The target comes first, then the starting antibody, an Fv with one heavy and one light variable domain. Residues are numbered sequentially along each chain as shown.

Target, a DUF4348 domain-containing protein from unclassified Prevotella (possibly one domain of it): MDQQMETLDGFATSYFNYDFRTAAKFCTPESEKWLRYEASQMKKSDVERLVAKKYGASYVVNSIEKQSDSLSIATLEVYDYYINATIDSMGHEESKITFMIPMCYQDKQWLVTLKRPLRPRRVQR

Starting design, heavy and light: VH: EVQLVESGGGLVQPGGSLRLSCAASGFTFSNYYMSWVRQAPGKGPEWVANINPSGSITHYVDSVKGRFTISRDNAKNSLYLQMNSLRAEDTAVYYCARDKRGGLLTDYWGQGTLVTVSS VL: DIQMTQSPSSLSASVGDRVTVTCRASEFISDYLNWYQQKPGKAPKVLIYAADRLQSGVPSRFSGSGSGTDFTLTISSLQPEDFATYYCQQVFFGPLTFGQGTKLEIK

This is the structural model for those sequences.
Amino acid sequence: MDQQMETLDGFATSYFNYDFRTAAKFCTPESEKWLRYEASQMKKSDVERLVAKKYGASYVVNSIEKQSDSLSIATLEVYDYYINATIDSMGHEESKITFMIPMCYQDKQWLVTLKRPLRPRRVQR
Amino acid sequence: EVQLVESGGGLVQPGGSLRLSCAASGFTFSNYYMSWVRQAPGKGPEWVANINPSGSITHYVDSVKGRFTISRDNAKNSLYLQMNSLRAEDTAVYYCARDKRGGLLTDYWGQGTLVTVSS
Amino acid sequence: DIQMTQSPSSLSASVGDRVTVTCRASEFISDYLNWYQQKPGKAPKVLIYAADRLQSGVPSRFSGSGSGTDFTLTISSLQPEDFATYYCQQVFFGPLTFGQGTKLEIK
């Protein structure tokens, strides 16, 4: 498995299971503030549901589209993803949801680069 | 009836090595993050390392990086800590602990095994 | 690293008293704080997670409150078995650091 795929796998297995602390290992340093932001948006009811969840989310990589020699976008389908609570709704699982994950080549390695909160490609309310 | 049983502690000289083991039972071991937490005499606990369910991702406290290696064998329901280049400040009771979601909840701890590093 | 400071370091109280102990984080940790009880010669036991969620099997006289940087553990009516050392732990980011502890002693 090449380094880019190892990074993507480490990020996906942690981030989509709300292990943002671990996900930070696979991201640029500038991305950590967005991981902390995502963690801070969790309601206590979300934590209860996540610690009670038997199985974690899983994923498949649909594509990695090269944007330049130093930039790529990975498209992932994520299964059994927990969507945290909002003002209007309790947290719940989605059976399938798509994310686009930007990656950059930095310091002789590919890393996930977050310039904003990561958002699904198609949002179901 | 979750059980975590540590073993492998003992007296060792500075610079020496020791391998701790933790036998898990009463739950599906391969679904859980696992941790080692140590507690020096008269001090509070210190998180040392953790490992994700597959064993593919590990974390360490800075004071042990490069010296300690956490590992797991899911077929044997066992967690390990290989400790090399031991120092006097590593003297502590070492606990095996079960974590949910990368440490959000550490709900079971073993009885601990004592490691003493003394010349 | 996120530092956790507990106060007081020790506390004397009588059975039936209401007791509070506090924990302060050196930076924002949202609600990612756990409380543990430890008796001599035993492993710590989790009482509360996510700042105020009571772990299964823990008596309802234990409660937690706070968010951000300042957190409180309260025991509403102290029982003989509650004389122990109490630790907080942040589980937000970085190393999962513990406070130095608050020892609760019988008066």

The site is mostly helical, with a few loop residues. Heavy-chain loops reach target Asp19, Thr22, Lys25 and Phe26 on one side and Leu50, Val51 and Lys53 on another. The light chain covers Arg36, Ala39, Ser40, Lys44, Val47 and Glu48, and both chains meet Arg21. The surface therefore mixes greasy patches with charges of both signs. Structures and outcomes alike are computed: a structure prediction model builds each complex, and each verdict on binding rests on how it rates the interface, not on a measurement. Each mutant below carries two changes and is compared with the incumbent, the best design so far.

Swapped into the incumbent together, heavy Arg101→Tyr (CDR-H3) and light Ala50→Gly (CDR-L2) are predicted to impair binding badly. In the incumbent, Arg101 hydrogen-bonds to the backbone of target Leu50 and Lys53 and packs against both, while Ala50 touches Val47. The model no longer places the mutant reliably, so no new contacts can be read. Losing the arginine's long, charged side chain may contribute, but the pair cannot be separated. The incumbent stays.

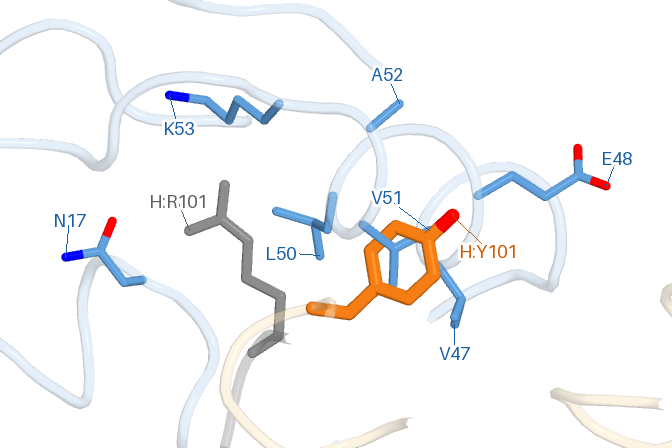
Close-up of heavy Arg101→Tyr laid onto the earlier design's pose, with the old side chain gray, the new one orange, and target Asn17, Val47, Glu48, Leu50, Val51, Ala52 and Lys53 blue. The close-ups each come from a single predicted structure, whose polar contacts are dashed; some don't hold up in repeat predictions, and the text doesn't count them.

Note on light Tyr49→His (framework) and light Leu96→Glu (CDR-L3): predicted binding goes down, by a wide margin. Tyr49 lies against target Val47, Glu48 and Val51, and Leu96 against Arg21. The mutant's placement is too uncertain to show what replaces them. Histidine is smaller than tyrosine, which may cost packing, yet glutamate's part remains unknown. The incumbent is kept.

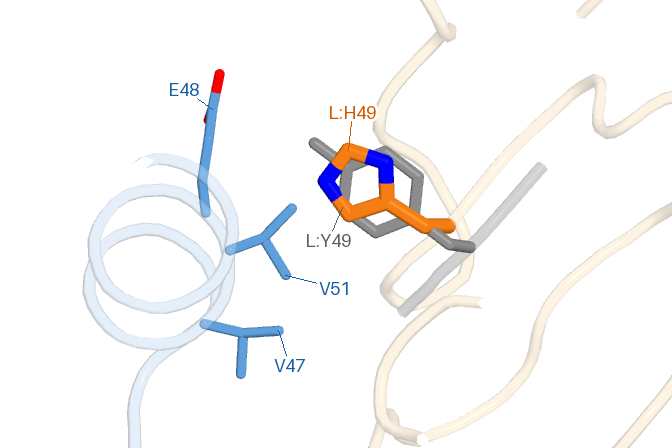
Close-up of light Tyr49→His with target Val47, Glu48 and Val51.

Think of heavy Arg101→Tyr, now paired with light Arg53→Lys (CDR-L2), as a predicted downgrade to binding, plain rather than drastic. Tyr101 packs on target Asn17 and Leu50 and still bonds to the Leu50 backbone, but its contacts with Lys53 are gone. Lys53 of the light chain keeps its predecessor's packing on target Lys44 and its salt bridge with Glu48. The likelier weak point is therefore position 101, where tyrosine lacks arginine's reach and charge, though contacts from heavy Ile57 and light Tyr49 thin out too. Neither change is carried forward.

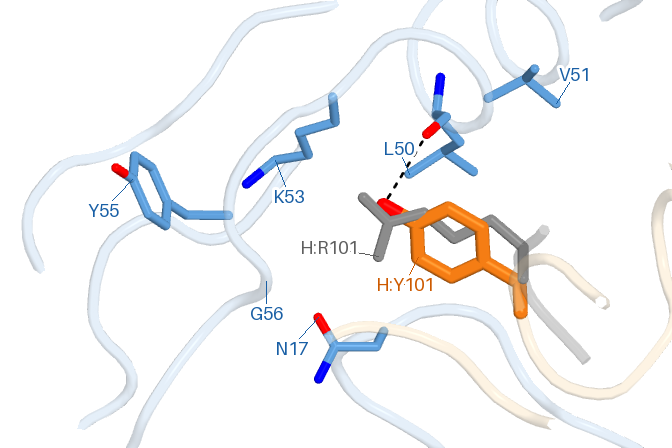
Close-up of heavy Arg101→Tyr with target Asn17, Leu50, Val51, Lys53, Tyr55 and Gly56.

Flagging light Glu27→Gln (CDR-L1) with light Leu96→Met (CDR-L3): the mutant is probably looser than the incumbent. Glu27 forms a salt bridge with target Arg36; Gln27 keeps only a hydrogen bond. Met96 still packs on Arg21, as leucine does. Trading a negative charge for a neutral group opposite an arginine plausibly weakens the pairing, although light Phe28 also loses its contact with Ser40. The incumbent holds.

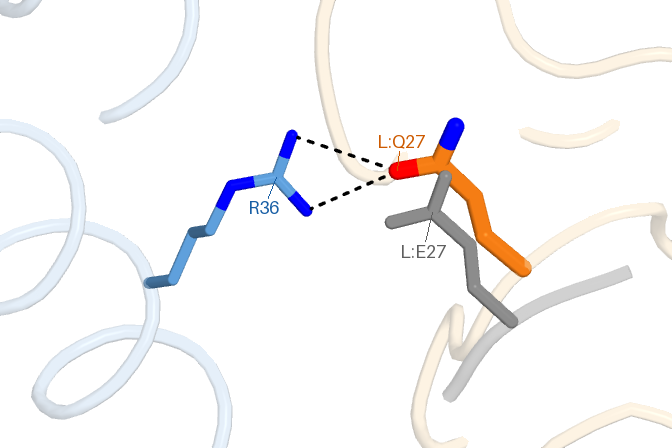
Close-up of light Glu27→Gln with target Arg36.

With heavy Asn31→Ala (CDR-H1) and light Phe92→Leu (CDR-L3) swapped into the incumbent, binding is predicted to be strongly impaired. Asn31 makes only marginal contact with target Lys54, whereas Phe92 packs on Arg36 and Ala39. The mutant has no dependable pose to compare. Loss of the aromatic ring at 92 is a reasonable suspect, not a proven one. The incumbent is unchanged.

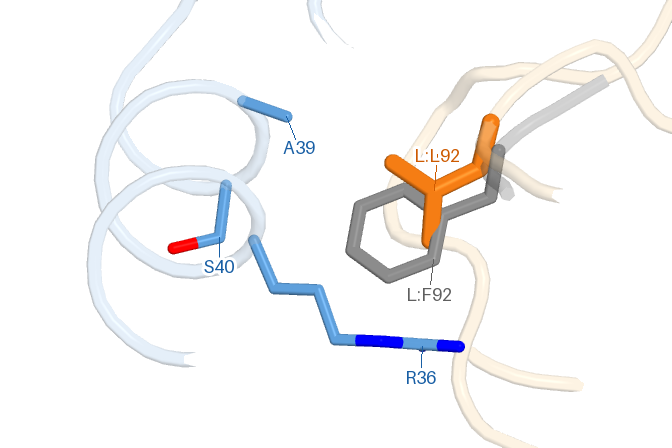
Close-up of light Phe92→Leu with target Arg36, Ala39 and Ser40.

Note on light Asp52→Leu (CDR-L2) and light Gly94→Asp (CDR-L3): expected binding goes down sharply. Asp52 pairs its negative charge with target Lys44, and the backbone of Gly94 hydrogen-bonds to Arg21. Leucine cannot form a salt bridge, and aspartate adds bulk where there was none; either could hurt. The new interface is not predicted with confidence, so the share of each is open. Both changes are dropped.

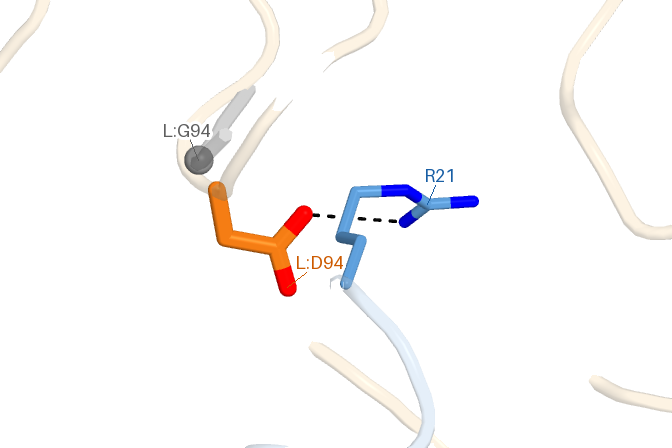
Close-up of light Gly94→Asp with target Arg21.

Think of heavy Ile57→Ala (CDR-H2) plus heavy Arg101→Trp (CDR-H3) as a modelled downgrade, again plain in size. Ile57 packs on target Thr22 and Phe26; Ala57 just grazes Thr22. Trp101 spreads over Asn17, Leu50, Lys53 and Gly56 and bonds to the Leu50 backbone, but not to that of Lys53. The smaller side chain at 57 probably gives up greasy contact, and the broad new ring at 101 does not make up the difference. The incumbent remains.

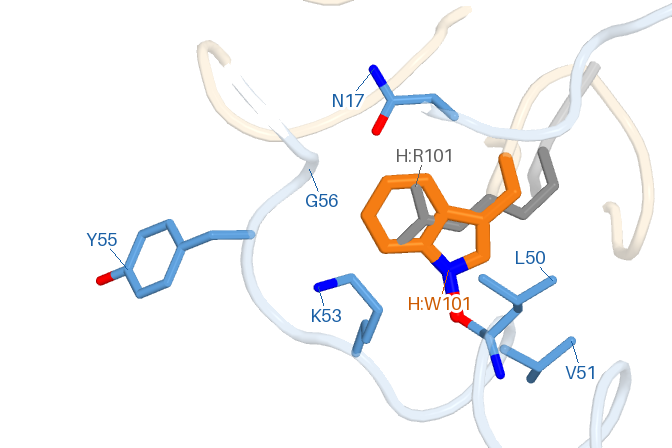
Close-up of heavy Arg101→Trp with target Asn17, Leu50, Val51, Lys53, Tyr55 and Gly56.

Flagging heavy Tyr33→Phe (CDR-H1) and light Gly94→Asp (CDR-L3): by prediction, much looser than the incumbent. Tyr33 hydrogen-bonds to target Asp19, and phenylalanine has no hydroxyl with which to do so. Gly94 again supplies its backbone bond to Arg21. The model cannot settle the mutant's pose, so the damage cannot be divided between them. The incumbent stands.

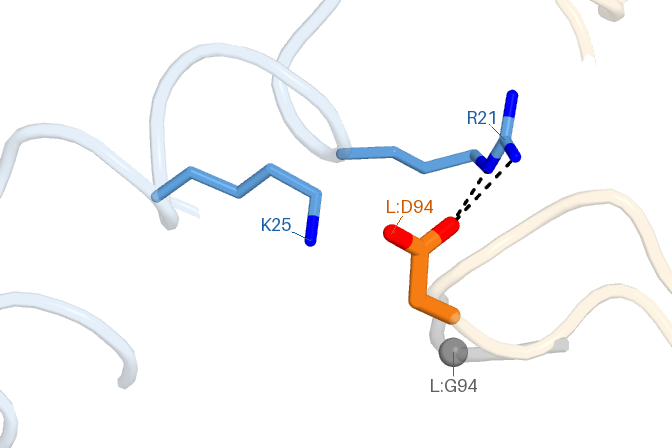
Close-up of light Gly94→Asp with target Arg21 and Lys25.

Swapped in together, heavy Leu104→Phe (CDR-H3) and light Tyr49→Arg (framework) are predicted to impair binding severely. Leu104 has only slight contact with target Val47 and Val51, while Tyr49 packs on both and on Glu48. No trustworthy contacts emerge for the replacements. Arginine gives up tyrosine's aromatic surface, which may matter beside the valines, but Phe104 could also be at fault. Neither is retained.

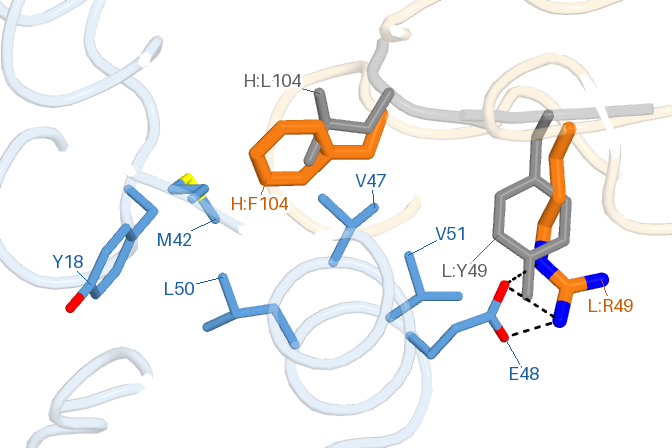
Close-up of heavy Leu104→Phe and light Tyr49→Arg with target Tyr18, Met42, Val47, Glu48, Leu50 and Val51.

Note on heavy Asn52→Phe (CDR-H2) and light Pro95→Asn (CDR-L3): predicted binding goes up, plainly. Asn52 has no steady target contact; Phe52 packs on Thr13, Ser14 and Thr22, and neighbouring heavy His59 gains a hydrogen bond to Thr22. Position 95 touches nothing steadily before or after. The new aromatic surface is the likelier source of the gain, though the pair was not split. Both changes enter the incumbent.

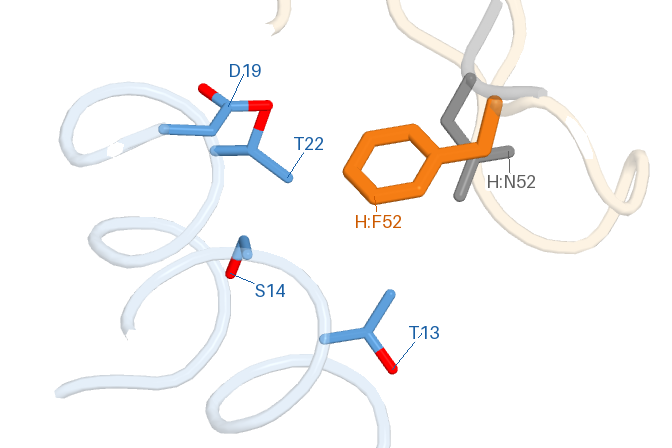
Close-up of heavy Asn52→Phe with target Thr13, Ser14, Asp19 and Thr22.

Think of light Arg53→Tyr (CDR-L2) and light Leu96→Thr (CDR-L3) as a computed downgrade to binding, and a large one. Arg53 packs on target Lys44 and forms a salt bridge with Glu48; Leu96 packs on Arg21. The mutant's interface is too poorly defined to read. Tyrosine has no positive charge to offer Glu48, a plausible cost, while threonine's effect stays unresolved. The incumbent is kept.

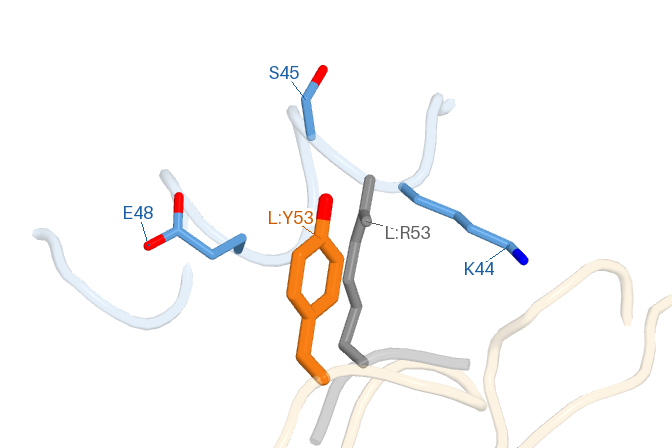
Close-up of light Arg53→Tyr with target Lys44, Ser45 and Glu48.

Flagging heavy Gly103→Leu (CDR-H3) and light Asp31→Phe (CDR-L1): probably tighter than the incumbent, by a plain margin. Gly103 has no steady contact, but Leu103 packs on target Val47. Asp31 touches only Lys44, whereas Phe31 covers Met42, Lys43, Lys44 and Val47. Added hydrophobic surface at both positions may outweigh the contacts lost elsewhere, including the backbone bond from heavy Gly102 to Arg21. Both changes are carried forward.

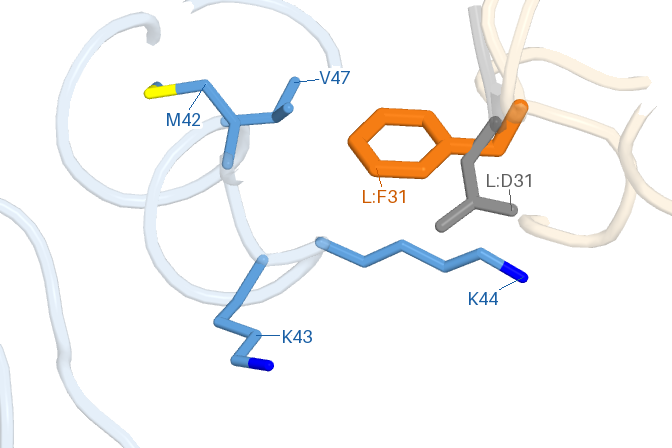
Close-up of light Asp31→Phe with target Met42, Lys43, Lys44 and Val47.

Swapped into this incumbent, heavy Phe52→Leu and heavy Ile57→Lys (both CDR-H2) are predicted to impair binding heavily. Phe52 packs on target Ser14 and Thr22; Leu52 only brushes Gly10 and Thr13. Lys57 bonds to the backbone of Glu6 and keeps contact with Gly10 and Phe26, but loses Thr22. Nearby, heavy Thr58 and His59 lose their hydrogen bonds. A smaller, non-aromatic side chain at 52 and a charge at 57 both seem poor fits here, in unknown proportion. Phe52 and Ile57 stay.

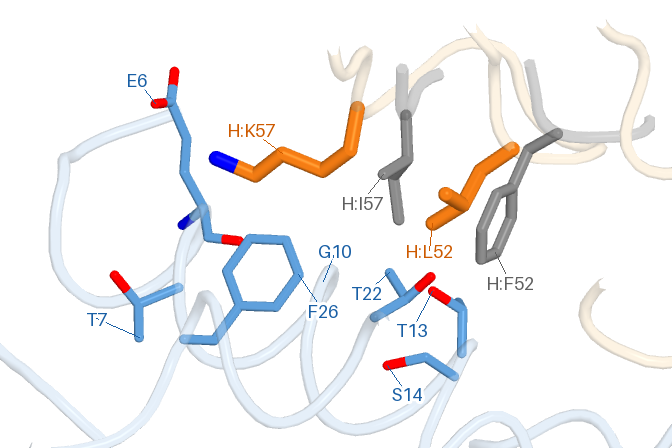
Close-up of heavy Ile57→Lys and Phe52→Leu with target Glu6, Thr7, Gly10, Thr13, Ser14, Thr22 and Phe26.

Note on heavy Leu104→Pro (CDR-H3) and light Phe31→Leu (CDR-L1): predicted binding stays about where it was. Pro104 gives up leucine's packing on target Arg21. Leu31 keeps Lys44 and Val47 but releases Met42 and Lys43, while light Tyr49 picks up Val47. Leucine is still greasy, which may be enough at position 31. With no clear gain, the incumbent is retained.

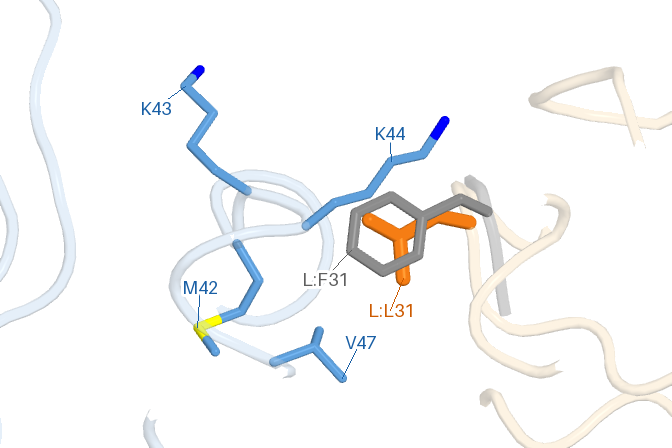
Close-up of light Phe31→Leu with target Met42, Lys43, Lys44 and Val47.

Think of heavy Asn31→Phe (CDR-H1) and heavy Leu103→Gln (CDR-H3) as a roughly neutral pair for modelled binding. Phe31 packs on target Lys54 and Tyr55, where asparagine barely reaches. Gln103 exchanges leucine's packing on Val47 for a hydrogen bond to Asp19. The polar contact may offset the greasy one, but the two changes could also be masking each other. Neither is adopted.

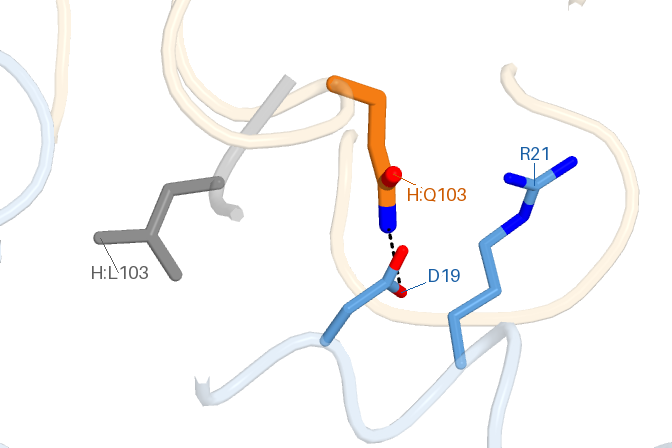
Close-up of heavy Leu103→Gln, the old binder laid onto the new pose, with target Asp19 and Arg21.

Flagging heavy Thr58→Lys (CDR-H2) and heavy Leu105→Gly (CDR-H3): probably tighter than the incumbent, again plainly. Yet Lys58 keeps the same backbone bond to target Lys25 that Thr58 makes, and position 105 has no steady contact either way. The gains appear elsewhere: heavy Lys100 bonds to the Val51 backbone, Leu103 reaches Leu50, and light Tyr49 bonds to Glu48. The direct contacts do not explain why these changes help. Both are accepted.

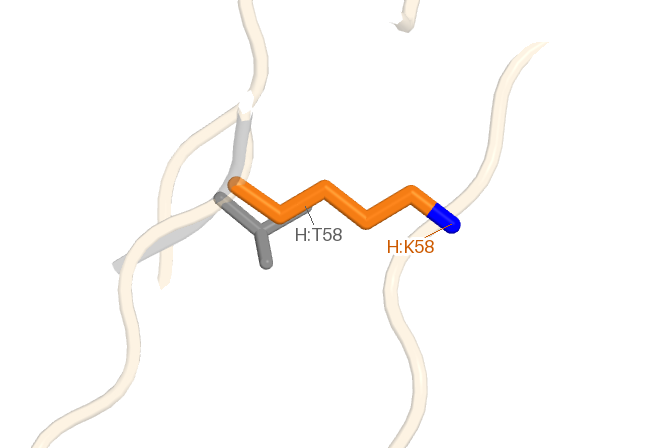
Close-up of heavy Thr58→Lys, with no target residue close enough to be drawn.

This mutant is the overall best, predicted to bind far better than the start. It carries heavy Asn52→Phe, Thr58→Lys, Gly103→Leu and Leu105→Gly, with light Asp31→Phe and Pro95→Asn.

Final design, heavy and light: VH: EVQLVESGGGLVQPGGSLRLSCAASGFTFSNYYMSWVRQAPGKGPEWVANIFPSGSIKHYVDSVKGRFTISRDNAKNSLYLQMNSLRAEDTAVYYCARDKRGLLGTDYWGQGTLVTVSS VL: DIQMTQSPSSLSASVGDRVTVTCRASEFISFYLNWYQQKPGKAPKVLIYAADRLQSGVPSRFSGSGSGTDFTLTISSLQPEDFATYYCQQVFFGNLTFGQGTKLEIK

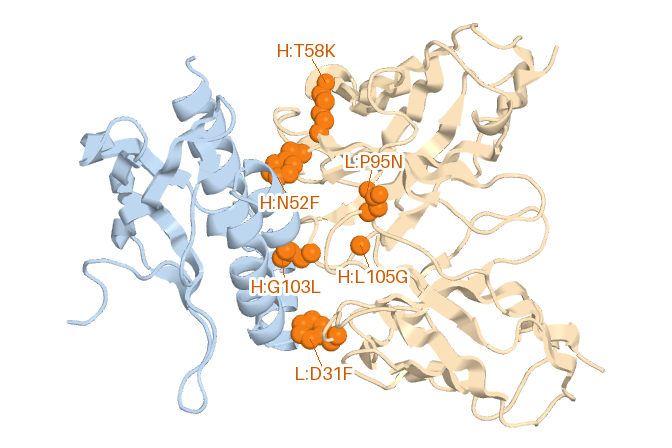
The whole final complex, target pale blue and binder pale orange, with side chains that differ from the start as orange spheres.

What does this target want from a binder? On the heavy chain, the predictions favor an aromatic at 52 and a greasy, branched side chain at 57, over target Thr22 and Phe26; alanine and lysine at 57 both appear in weaker mutants. They favor arginine at 101, since tyrosine and tryptophan each come with a loss, and tyrosine at 33 facing Asp19. Position 103 seems to accept leucine or glutamine.

On the light chain, charge should answer charge: Glu27 to target Arg36, Asp52 to Lys44, and a positive residue at 53 to Glu48. Phenylalanine or leucine suits position 31 beside Val47. The predictions also favor keeping Tyr49, Phe92 and Leu96, and glycine at 94, where aspartate twice accompanies a steep loss.

The things to avoid are shrinking greasy contacts, dropping charges that already have partners, and adding bulk at light 94. Because every mutant pairs two changes, these are leanings rather than isolated effects, and the benefit of heavy Lys58 with Gly105 remains unexplained.